# Mutating a minibinder against YxlF

A lysine reaches out from a helix of the target and hydrogen bonds to the backbone of the starting binder, an 84-residue miniprotein. The target is YxlF, an ABC transporter ATP-binding protein from Burkholderiales. Every complex described here is a model, and every binding outcome is a prediction drawn from it rather than a measurement.

Target sequence: MLRFENLCKRYDEHILFQGLNFSAGSGCVALDDESGSGKSTLLGILAGTIQADRGEVWIGGHSLRDFPREAKSAIAYVPEDCMTYPDQTGRAYLDDVASIRKTAVTGDILELADRFGLTPHLNKRFEQMSFGTRKKMFLTAAALGNVKVVIADEPVGGLDASARTVLVDLFRTLANHRTVFFSSYDADFSRACEAKAVTFADLG

Starting binder: MKVLIYKHKNGVVALDKDGKGIFFLDLTDDNAPIRIGQNGESLAVLYDLVEEVEIKDPKDEEEIKKKAKEAVKRYEEEEKKREQ

Folding the sequences together gives this model.
């Protein structure tokens, strides 16, 4: 369950958006707008890493403002440039995320990683990984635990055809019981995920 | 400039209100260098929000370390009181 009301954001004199409202249960939602329209900023606000100038966000029924610990524990966030501690290995990253979410890296997660082609990269440090490999590590981590909302910024960017297929299957599976809210320029990807396409105009 | 301090165990990340990672700090080693990163937001989502603090000079690593450690200390003291 994802809900937001009256979200406003400006940078200095530039108003990025005003008065955005949305509510969704389980399913995929694709934010399909032009580059530079504020998609990454909105996703950061929903993930709790960017402060909105006005408005409120609820994750799993918990306000990010009033119950930030509860709300944030229900979020998985995949930023556009996926990086963590540069010297952390892929396996250590997955283990840390699992620990924070009070779960473990199970065989199902390792099978997902293998489908993404990550198995030979699990012992590499993030600074040794390609852009696409780091993204696949973060996408794999989004399946850990029982988050309520997955927020992903251009998740298909930089993925080859086989990884794209794995991602479609992942997002459809996650969306059975979660809100999967993502930005994408790729209408074919969004359609394959059976996503509800929205624009900023639809939100405000 | 105002930044939001986040922590988990001994790791600290500070972000401005626009979500730009400013530094990473390891609380177990007072001599550990501050790492200035562009992509601290992924850690901030996983970490607990501690406090908003004012940084007068974002290039002053000693100010940043001091204010982050003080904010974490206040946070840990409040958590201890809640457990009573």
């Amino acid at each position: 369950m994802l809900r937001f009301e009256n979200l406003c954001k400006r940078y200095d004199e530039h108003i990025l958006f005003q008065g955005l409202n949305f509510s969704a249960g389980s399913g995929c939602v694709a934010l399909d707008d032009e580059s530079g329209s504020g998609k990454s900023t909105l996703l950061g606000i929903l993930a709790g890493t960017i402060q909105a100038d006005r408005g409120e966000v609820w994750i799993g029924g918990h306000s990010l403002r009033d119950f930030p610990r509860e709300a944030k524990s229900a979020i998985a966030y995949v930023p556009e440039d996926c990086m963590t501690y540069p010297d952390q290995t892929g396996r250590a990253y997955l283990d840390d995320v699992a620990s924070i979410r009070k779960t473990a890296v199970t065989g199902d997660i390792l099978e997902l990683a293998d489908r993404f082609g990550l198995t030979p990269h699990l012992n590499k440090r993030f600074e040794q990984m390609s852009f696409g490999t780091r993204k696949k590590m973060f996408l794999t981590a989004a399946a850990l635990g029982n988050v309520k909302v997955v927020i992903a910024d251009e998740p298909v960017g930089g993925l080859d055809a086989s990884a794209r297929t794995v991602l479609v299957d992942l997002f459809r599976t996650l969306a059975n019981h979660r809100t999967v809210f993502f930005s994408s320029y790729d209408a074919d990807f969004s359609r394959a995920c059976e996503a509800k396409a929205v624009t900023f105009a639809d939100l405000g | 400039m105002k930044v939001l301090i986040y922590k988990h165990k001994n790791g600290v990340v500070a972000l401005d209100k626009d979500g730009k990672g400013i530094f990473f700090l390891d609380l177990t080693d007072d001599n550990a260098p501050i790492r200035i990163g562009q992509n601290g937001e992924s850690l901030a989502v996983l970490y607990d929000l501690v406090e908003e603090v004012e940084i007068k000079d974002p290039k002053d690593e000693e100010e940043i370390k001091k204010k982050a450690k003080e904010a974490v200390k206040r946070y840990e003291e409040e958590e201890k009181k809640r457990e009573q």

That lysine is target K72. The binder's first helix lies beside it, spanning target Y77, P79, Y85, V97, I100 and F138. The binder's first two strands and the following loop meet target G48, T49, Q51, K9 and Y11, while its second helix reaches target R69. Each design is made from, and compared with, the best so far, called the parent.

## 1. S42P + L43Y

Both mutations fall in the binder's first helix. S42 rests against target P79 and F138 and hydrogen bonds to the backbone of target M83, while L43 leans on target Y85. The design scores far below the parent, which is kept. No reliable complex emerges. Proline removes the hydroxyl and tyrosine adds bulk, so either could unseat the helix.

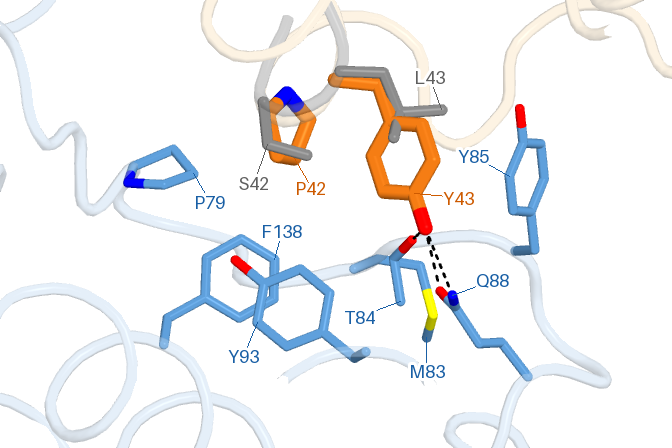
Binder S42P + L43Y near target P79, M83, Y85 and F138, with old side chains gray, new ones orange and target residues blue. Throughout, dashed lines are the polar contacts of just the one model drawn; the description keeps to bonds found in a majority of the models.

## 2. E41N + Y47K

Binder E41, in the first helix, lies against target T49 and Y77. Y47, in the next loop, hydrogen bonds to target Y85 and, through its backbone, to target K72. The pair is predicted to be severely damaging and is dropped. The binder's placement is uncertain, but a new lysine near target K72 could bring repulsion as well as the loss of a ring.

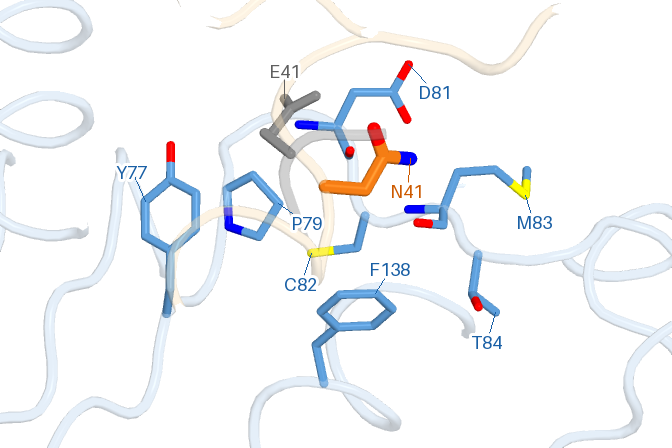
Binder E41N, laid onto the parent's pose, near target Y77, P79 and D81.

## 3. F23L + P33Y

Neither binder F23, in the third strand, nor P33, in a loop, keeps a steady contact with the target. The design is expected to be a much weaker binder, so the parent stays. With no dependable pose, contacts cannot explain the result. Losing proline may loosen the loop, though its effect is not isolated.

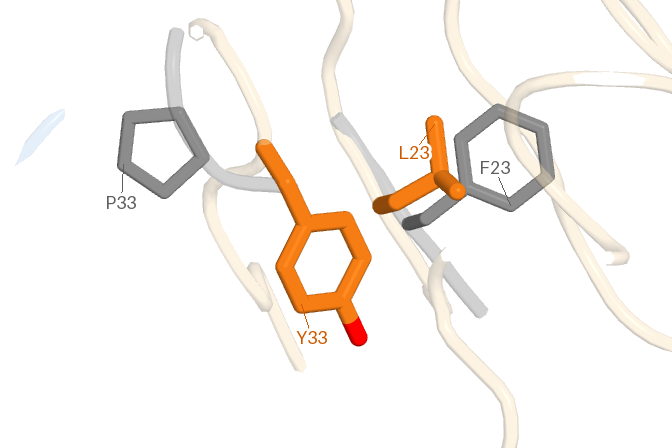
Binder F23L + P33Y, with no target residue near enough to draw.

## 4. S42V + V45D

Binder S42 bonds to the target M83 backbone, and V45, a helical turn away, nestles against target A47, I75 and Y77. These mutations are expected to reduce affinity sharply and are discarded. The model finds no convincing arrangement. Valine cannot supply serine's hydrogen bond, and aspartate probably pays heavily for bringing charge into a nonpolar patch.

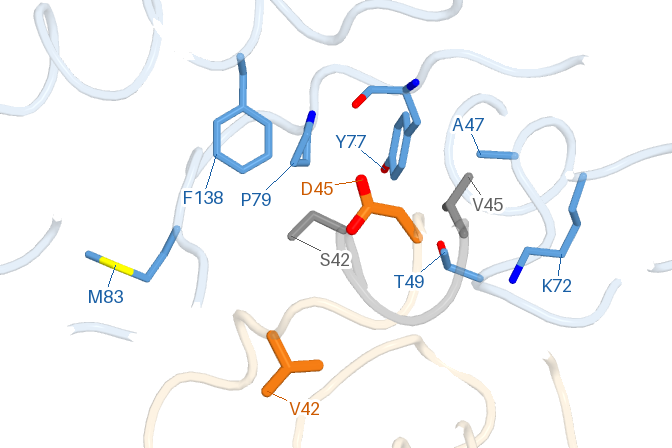
Binder S42V + V45D among target A47, K72, Y77, P79 and M83.

## 5. E41R + L43G

Binder E41 touches target T49 and Y77, and L43 covers target Y85. This design ranks far lower, leaving the parent in place. Its docking is unresolved. Glycine is a plausible cause, since it removes the leucine's packing and tends to destabilize helices, but the two mutations are not separated here.

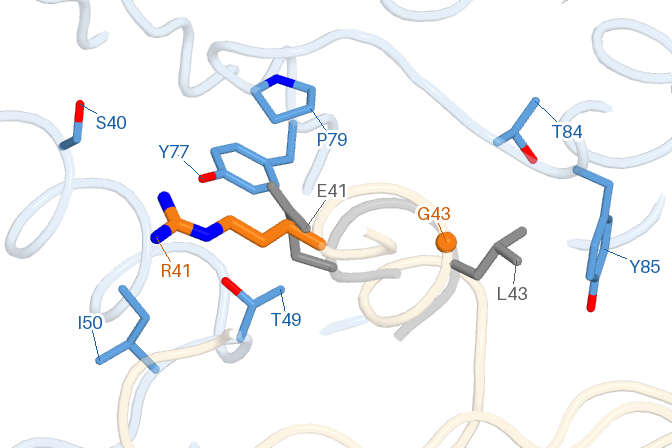
Binder E41R + L43G near target T49, I50, Y77 and Y85.

## 6. L43Y + E79L

Binder L43 sits against target Y85, and E79, in the second helix, forms a salt bridge with target R69. The predicted effect is again severely damaging, and neither mutation is kept. There is no trustworthy pose. L43Y is shared with design 1, suggesting that tyrosine fits poorly, although leucine at 79 also forfeits the salt bridge.

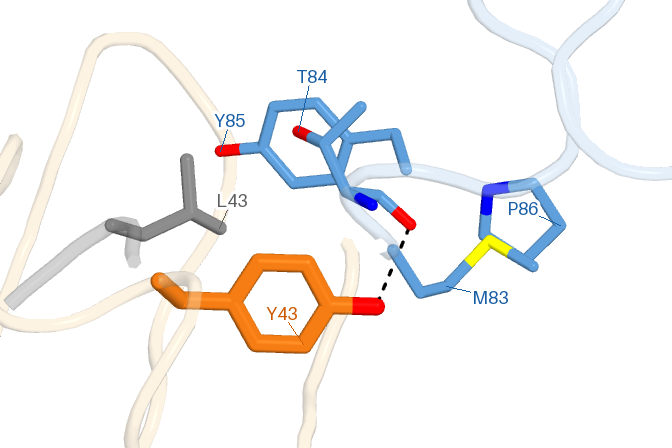
Binder L43Y beside target M83, T84, Y85 and P86.

## 7. K17R + L49I

Binder loop residue K17 lies against target Q51, and their backbones share a hydrogen bond. L49, in the fourth strand, only grazes target K72. The pair is expected to enhance affinity, and this design becomes the parent.

R17 keeps the old contacts and adds a side-chain hydrogen bond to Q51. I49 meets target P68 and K72, and the binder V45 backbone gains a bond to K72. Arginine's reach and extra hydrogen bond donors may help, though either mutation could contribute.

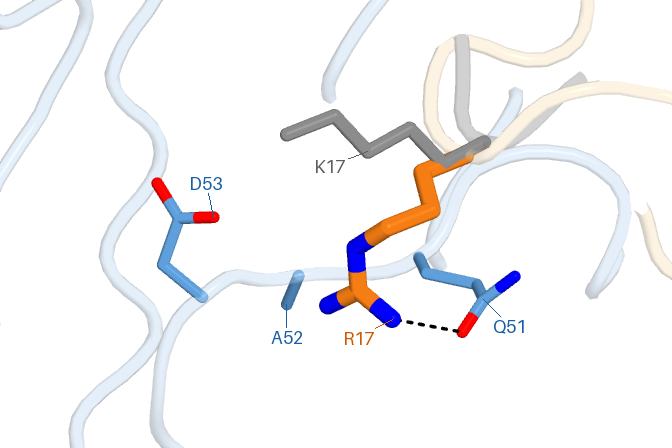
Binder K17R beside target Q51, A52 and D53.

## 8. V45W + E52Y

In this parent, binder V45 contacts target T49 and Y77 and bonds through its backbone to target K72. E52, in the fourth strand, skims target Q51. The mutations are predicted to be tolerated, with no clear gain, so the parent stands.

W45 keeps the backbone bond and lies on target A76 and Y77, while Y52 stays peripheral. Binder R17 gains a salt bridge to target D53 and a backbone bond to target K9, but also nears that lysine's positive charge. Position 45 apparently has room for a larger nonpolar group.

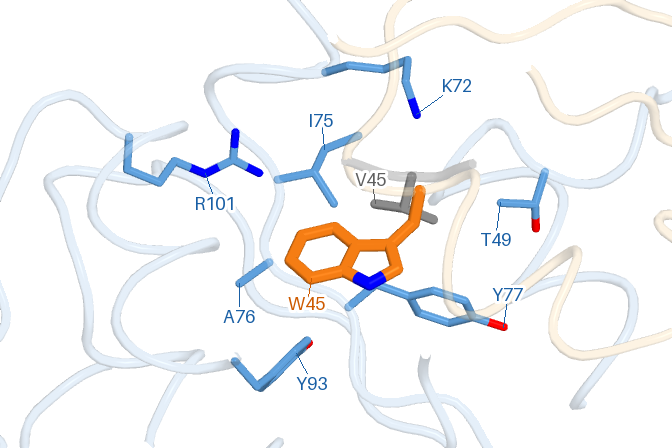
Binder V45W among target T49, K72, A76 and Y77.

## 9. F23L + E41R

Binder F23 has no lasting target contact, and E41 now touches only target T49. The design scores above the parent and replaces it.

R41 stretches across target T49 and I50, L23 stays off the interface, and binder L4 regains its starting contact with target Q51. Arginine's longer side chain may cover this target loop better, though an internal effect of L23 is possible. Both mutations appeared in poorly ranked designs, which now points to P33Y and L43G as the likelier culprits there.

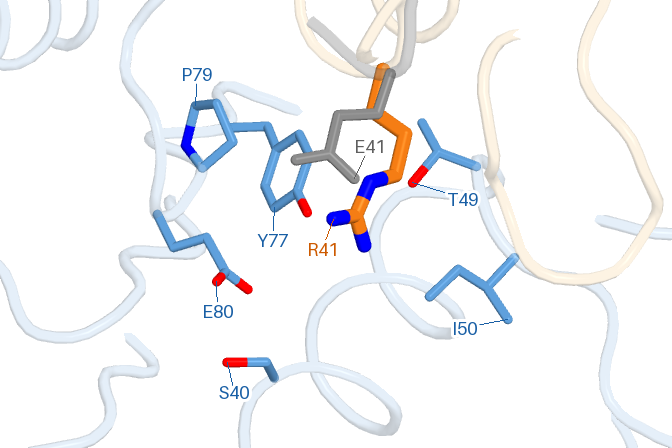
Binder E41R near target T49, I50, Y77 and E80.

## 10. F24N + N39Q

Binder F24, in the third strand, now just brushes target Y85. Loop residue N39 touches and hydrogen bonds to target D81. The design ranks about level with the parent, which is retained. N24 hydrogen bonds to Y85, and Q39 leaves D81 for target M83 and T84. The gained and lost bonds may offset each other.

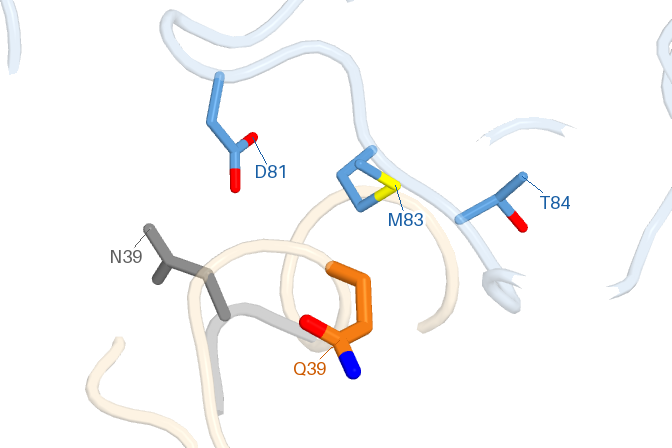
Binder N39Q near target D81, M83 and T84.

## 11. Y47F + I49L

Binder Y47 bonds to target Y85 through its side chain and to target K72 through its backbone. I49, here reverting to leucine, rests on K72. The combination is predicted to be advantageous and is carried forward as the parent.

F47 keeps the backbone bond but loses the one to Y85, and L49 settles against target P68. The hydroxyl may not have repaid the cost of shedding water, but the contacts do not clearly explain the gain or assign it to one mutation.

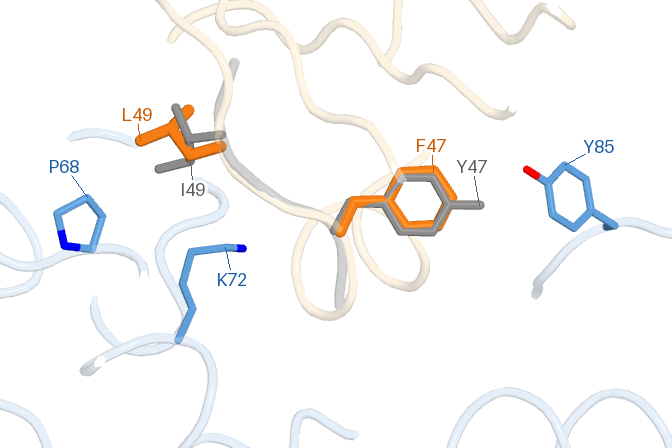
Binder Y47F + I49L with target P68, K72 and Y85.

## 12. G19H + R82W

Binder loop residue G19 lightly touches target T49 and I50. R82, in the second helix, sits near the like charge of target R69. The design scores far below the parent and is set aside. No well-defined complex forms in the model. Histidine may crowd the loop or disfavor a shape that glycine allows, outweighing any relief of repulsion, but tryptophan could also be responsible.

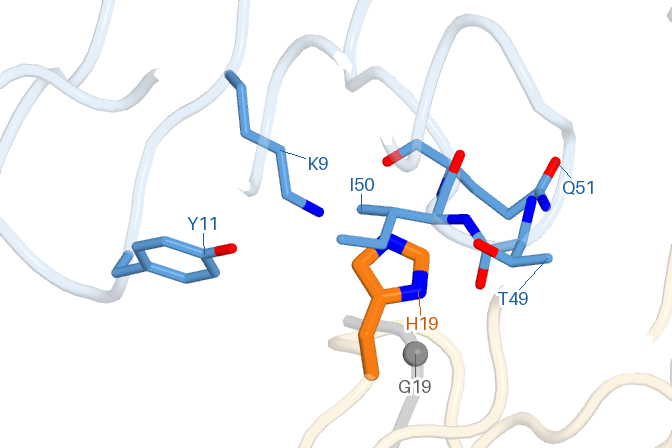
Binder G19H, laid onto the parent's pose, near target Y11, T49, I50 and Q51.

## 13. G11Y + R41K

Binder G11, in the second strand, makes glancing contact with target Y85, and R41 spans target T49 and I50. The mutations are expected to reduce affinity, so the parent remains.

Y11 lies against Y85, and K41 keeps the packing while adding a salt bridge to target E80. Binder H8 and K9 engage target D96, but the binder F47 backbone loses its bond to target K72. That bond may matter more than the added polar contacts.

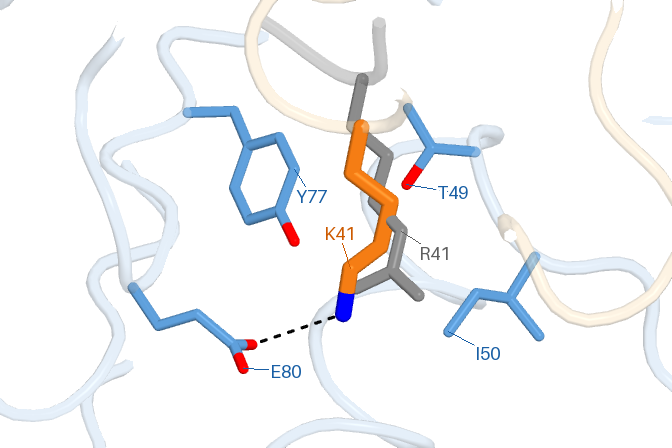
Binder R41K near target T49, I50, Y77 and E80.

## 14. R17K + V50I

Binder R17 lies along target Q51, with backbone bonds to both Q51 and target K9. V50, in the fourth strand, has no consistent target contact. The design is expected to be a far weaker binder and is not kept.

Of those contacts, K17 retains only the backbone bond to Q51, and its charge sits near target K9. Binder V45 loses its bond to target K72, and L46 slips off target V97. These losses probably outweigh new contacts from binder F24 to target Y85 and from binder E52 to Q51.

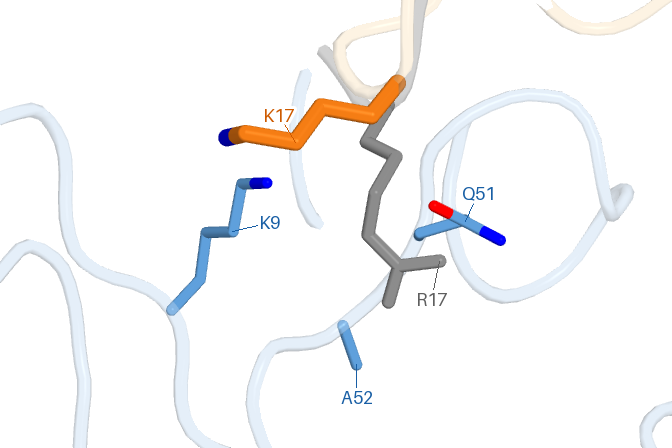
Binder R17K beside target K9, Q51 and A52.

## 15. L15P + L46A

Binder L15, in the second strand, contacts target T49. L46, in the first helix, fits against target V97 and I100. This design ranks far lower, and the parent is unchanged. The binder cannot be placed reliably. Proline probably disrupts the strand, and alanine is likely too short for the hydrophobic patch; either might suffice.

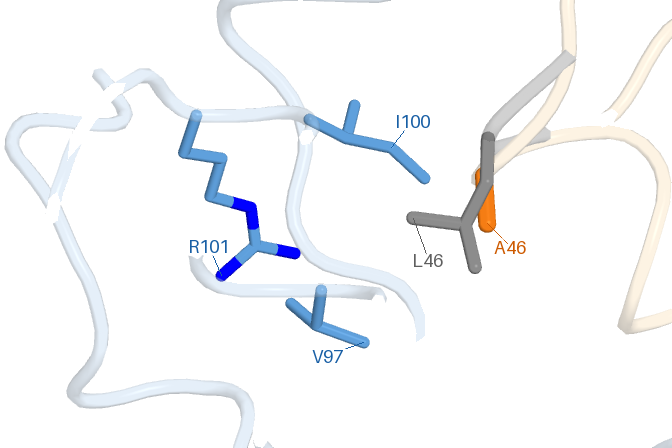
Binder L46A facing target V97, I100 and R101.

## 16. L4K + R17K

Binder L4, in the first strand, and R17 both rest on target Q51, and the R17 backbone bonds to Q51 and target K9. The pair is predicted to be damaging and is dropped.

K4 scarcely reaches Q51. K17 keeps its Q51 contacts but loses the bond to target K9 and again sits near that charge. Binder Y6 loses its bond to the target G48 backbone, and L46 leaves target I100. Together with designs 7 and 14, this suggests that arginine suits position 17 better, though it never changes alone.

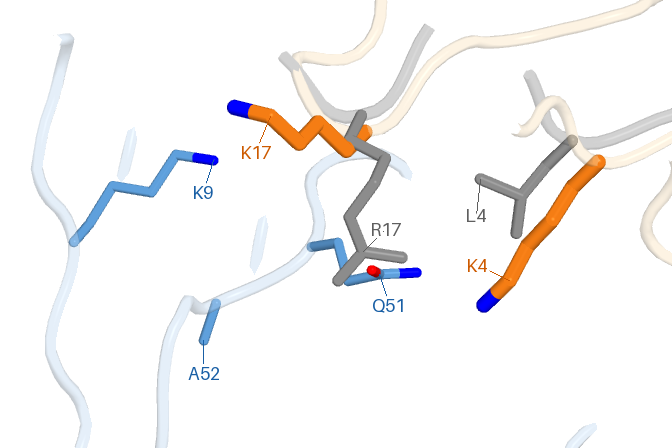
Binder L4K + R17K near target K9, Q51 and A52.

## 17. I36V + L46I

Binder loop residue I36 makes no persistent target contact, while L46 bridges target V97 and I100. The mutations are expected to reduce affinity greatly, so the parent holds.

I46 reaches only I100, and binder S42 loses target F138. Binder K9, R17 and F24 gain contacts with target D96, A52 and Y85, respectively. Isoleucine branches closer to the backbone than leucine and may seat the helix poorly, although I36V could also disturb the binder's own packing.

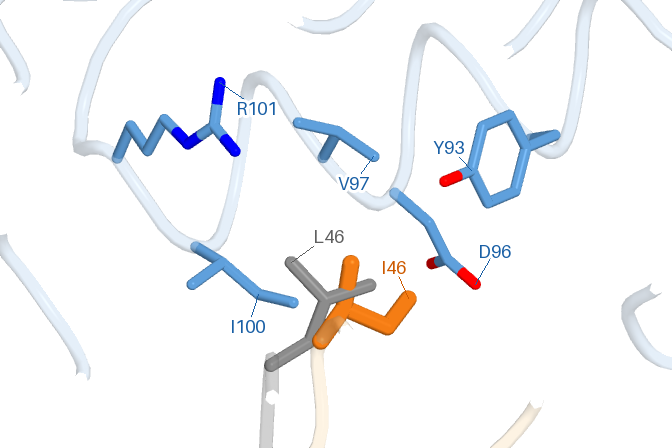
Binder L46I near target D96, V97 and I100.

## The resulting binder

Design 11 is the best overall. It carries K17R + F23L + E41R + Y47F, with position 49 back at leucine. It ranks far higher than the starting binder, and its interface is predicted with confidence.

Final binder: MKVLIYKHKNGVVALDRDGKGILFLDLTDDNAPIRIGQNGRSLAVLFDLVEEVEIKDPKDEEEIKKKAKEAVKRYEEEEKKREQ

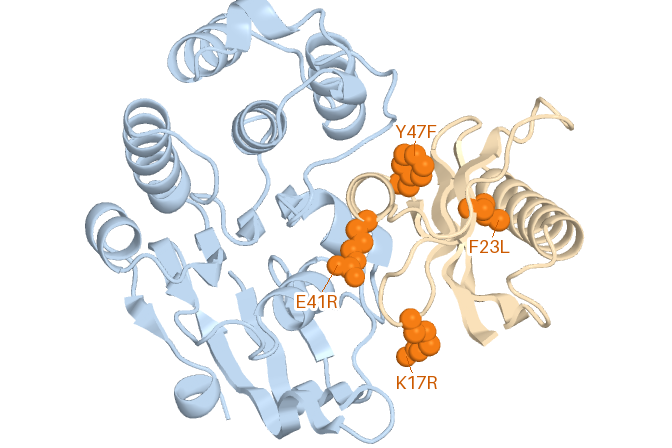
The whole final complex, with the target pale blue, the binder pale orange and side chains that differ from the start as orange spheres.

## What YxlF wants from a binder

The predictions favor a closely seated first helix. That means a small hydrogen-bonding serine at binder 42 for target P79, M83 and F138, leucine at 43 for target Y85, and leucine at 46 to span target V97 and I100. Binder 45 suits a nonpolar side chain against target Y77, with both valine and tryptophan accommodated. The backbone at binder 44, 45 and 47 holds target K72, and phenylalanine serves at 47 without a hydroxyl.

Around that core, the favored designs place arginine at binder 17 against target Q51 and at 41 across target T49 and I50. They keep binder L4, Y6 and L15 along the same target loop, plus salt bridges from binder D18 to target K9 and from binder E79 to target R69.

Because the mutations come in pairs, the cautions are inferences. The predictions disfavor replacing binder S42, L43 or L46, adding charge at 4, 45 or 47, putting proline in the second strand, and placing bulky rings at loop positions G19 and P33. Extra contacts at the rim do not appear to compensate for a loosened hold on target K72, V97 or I100.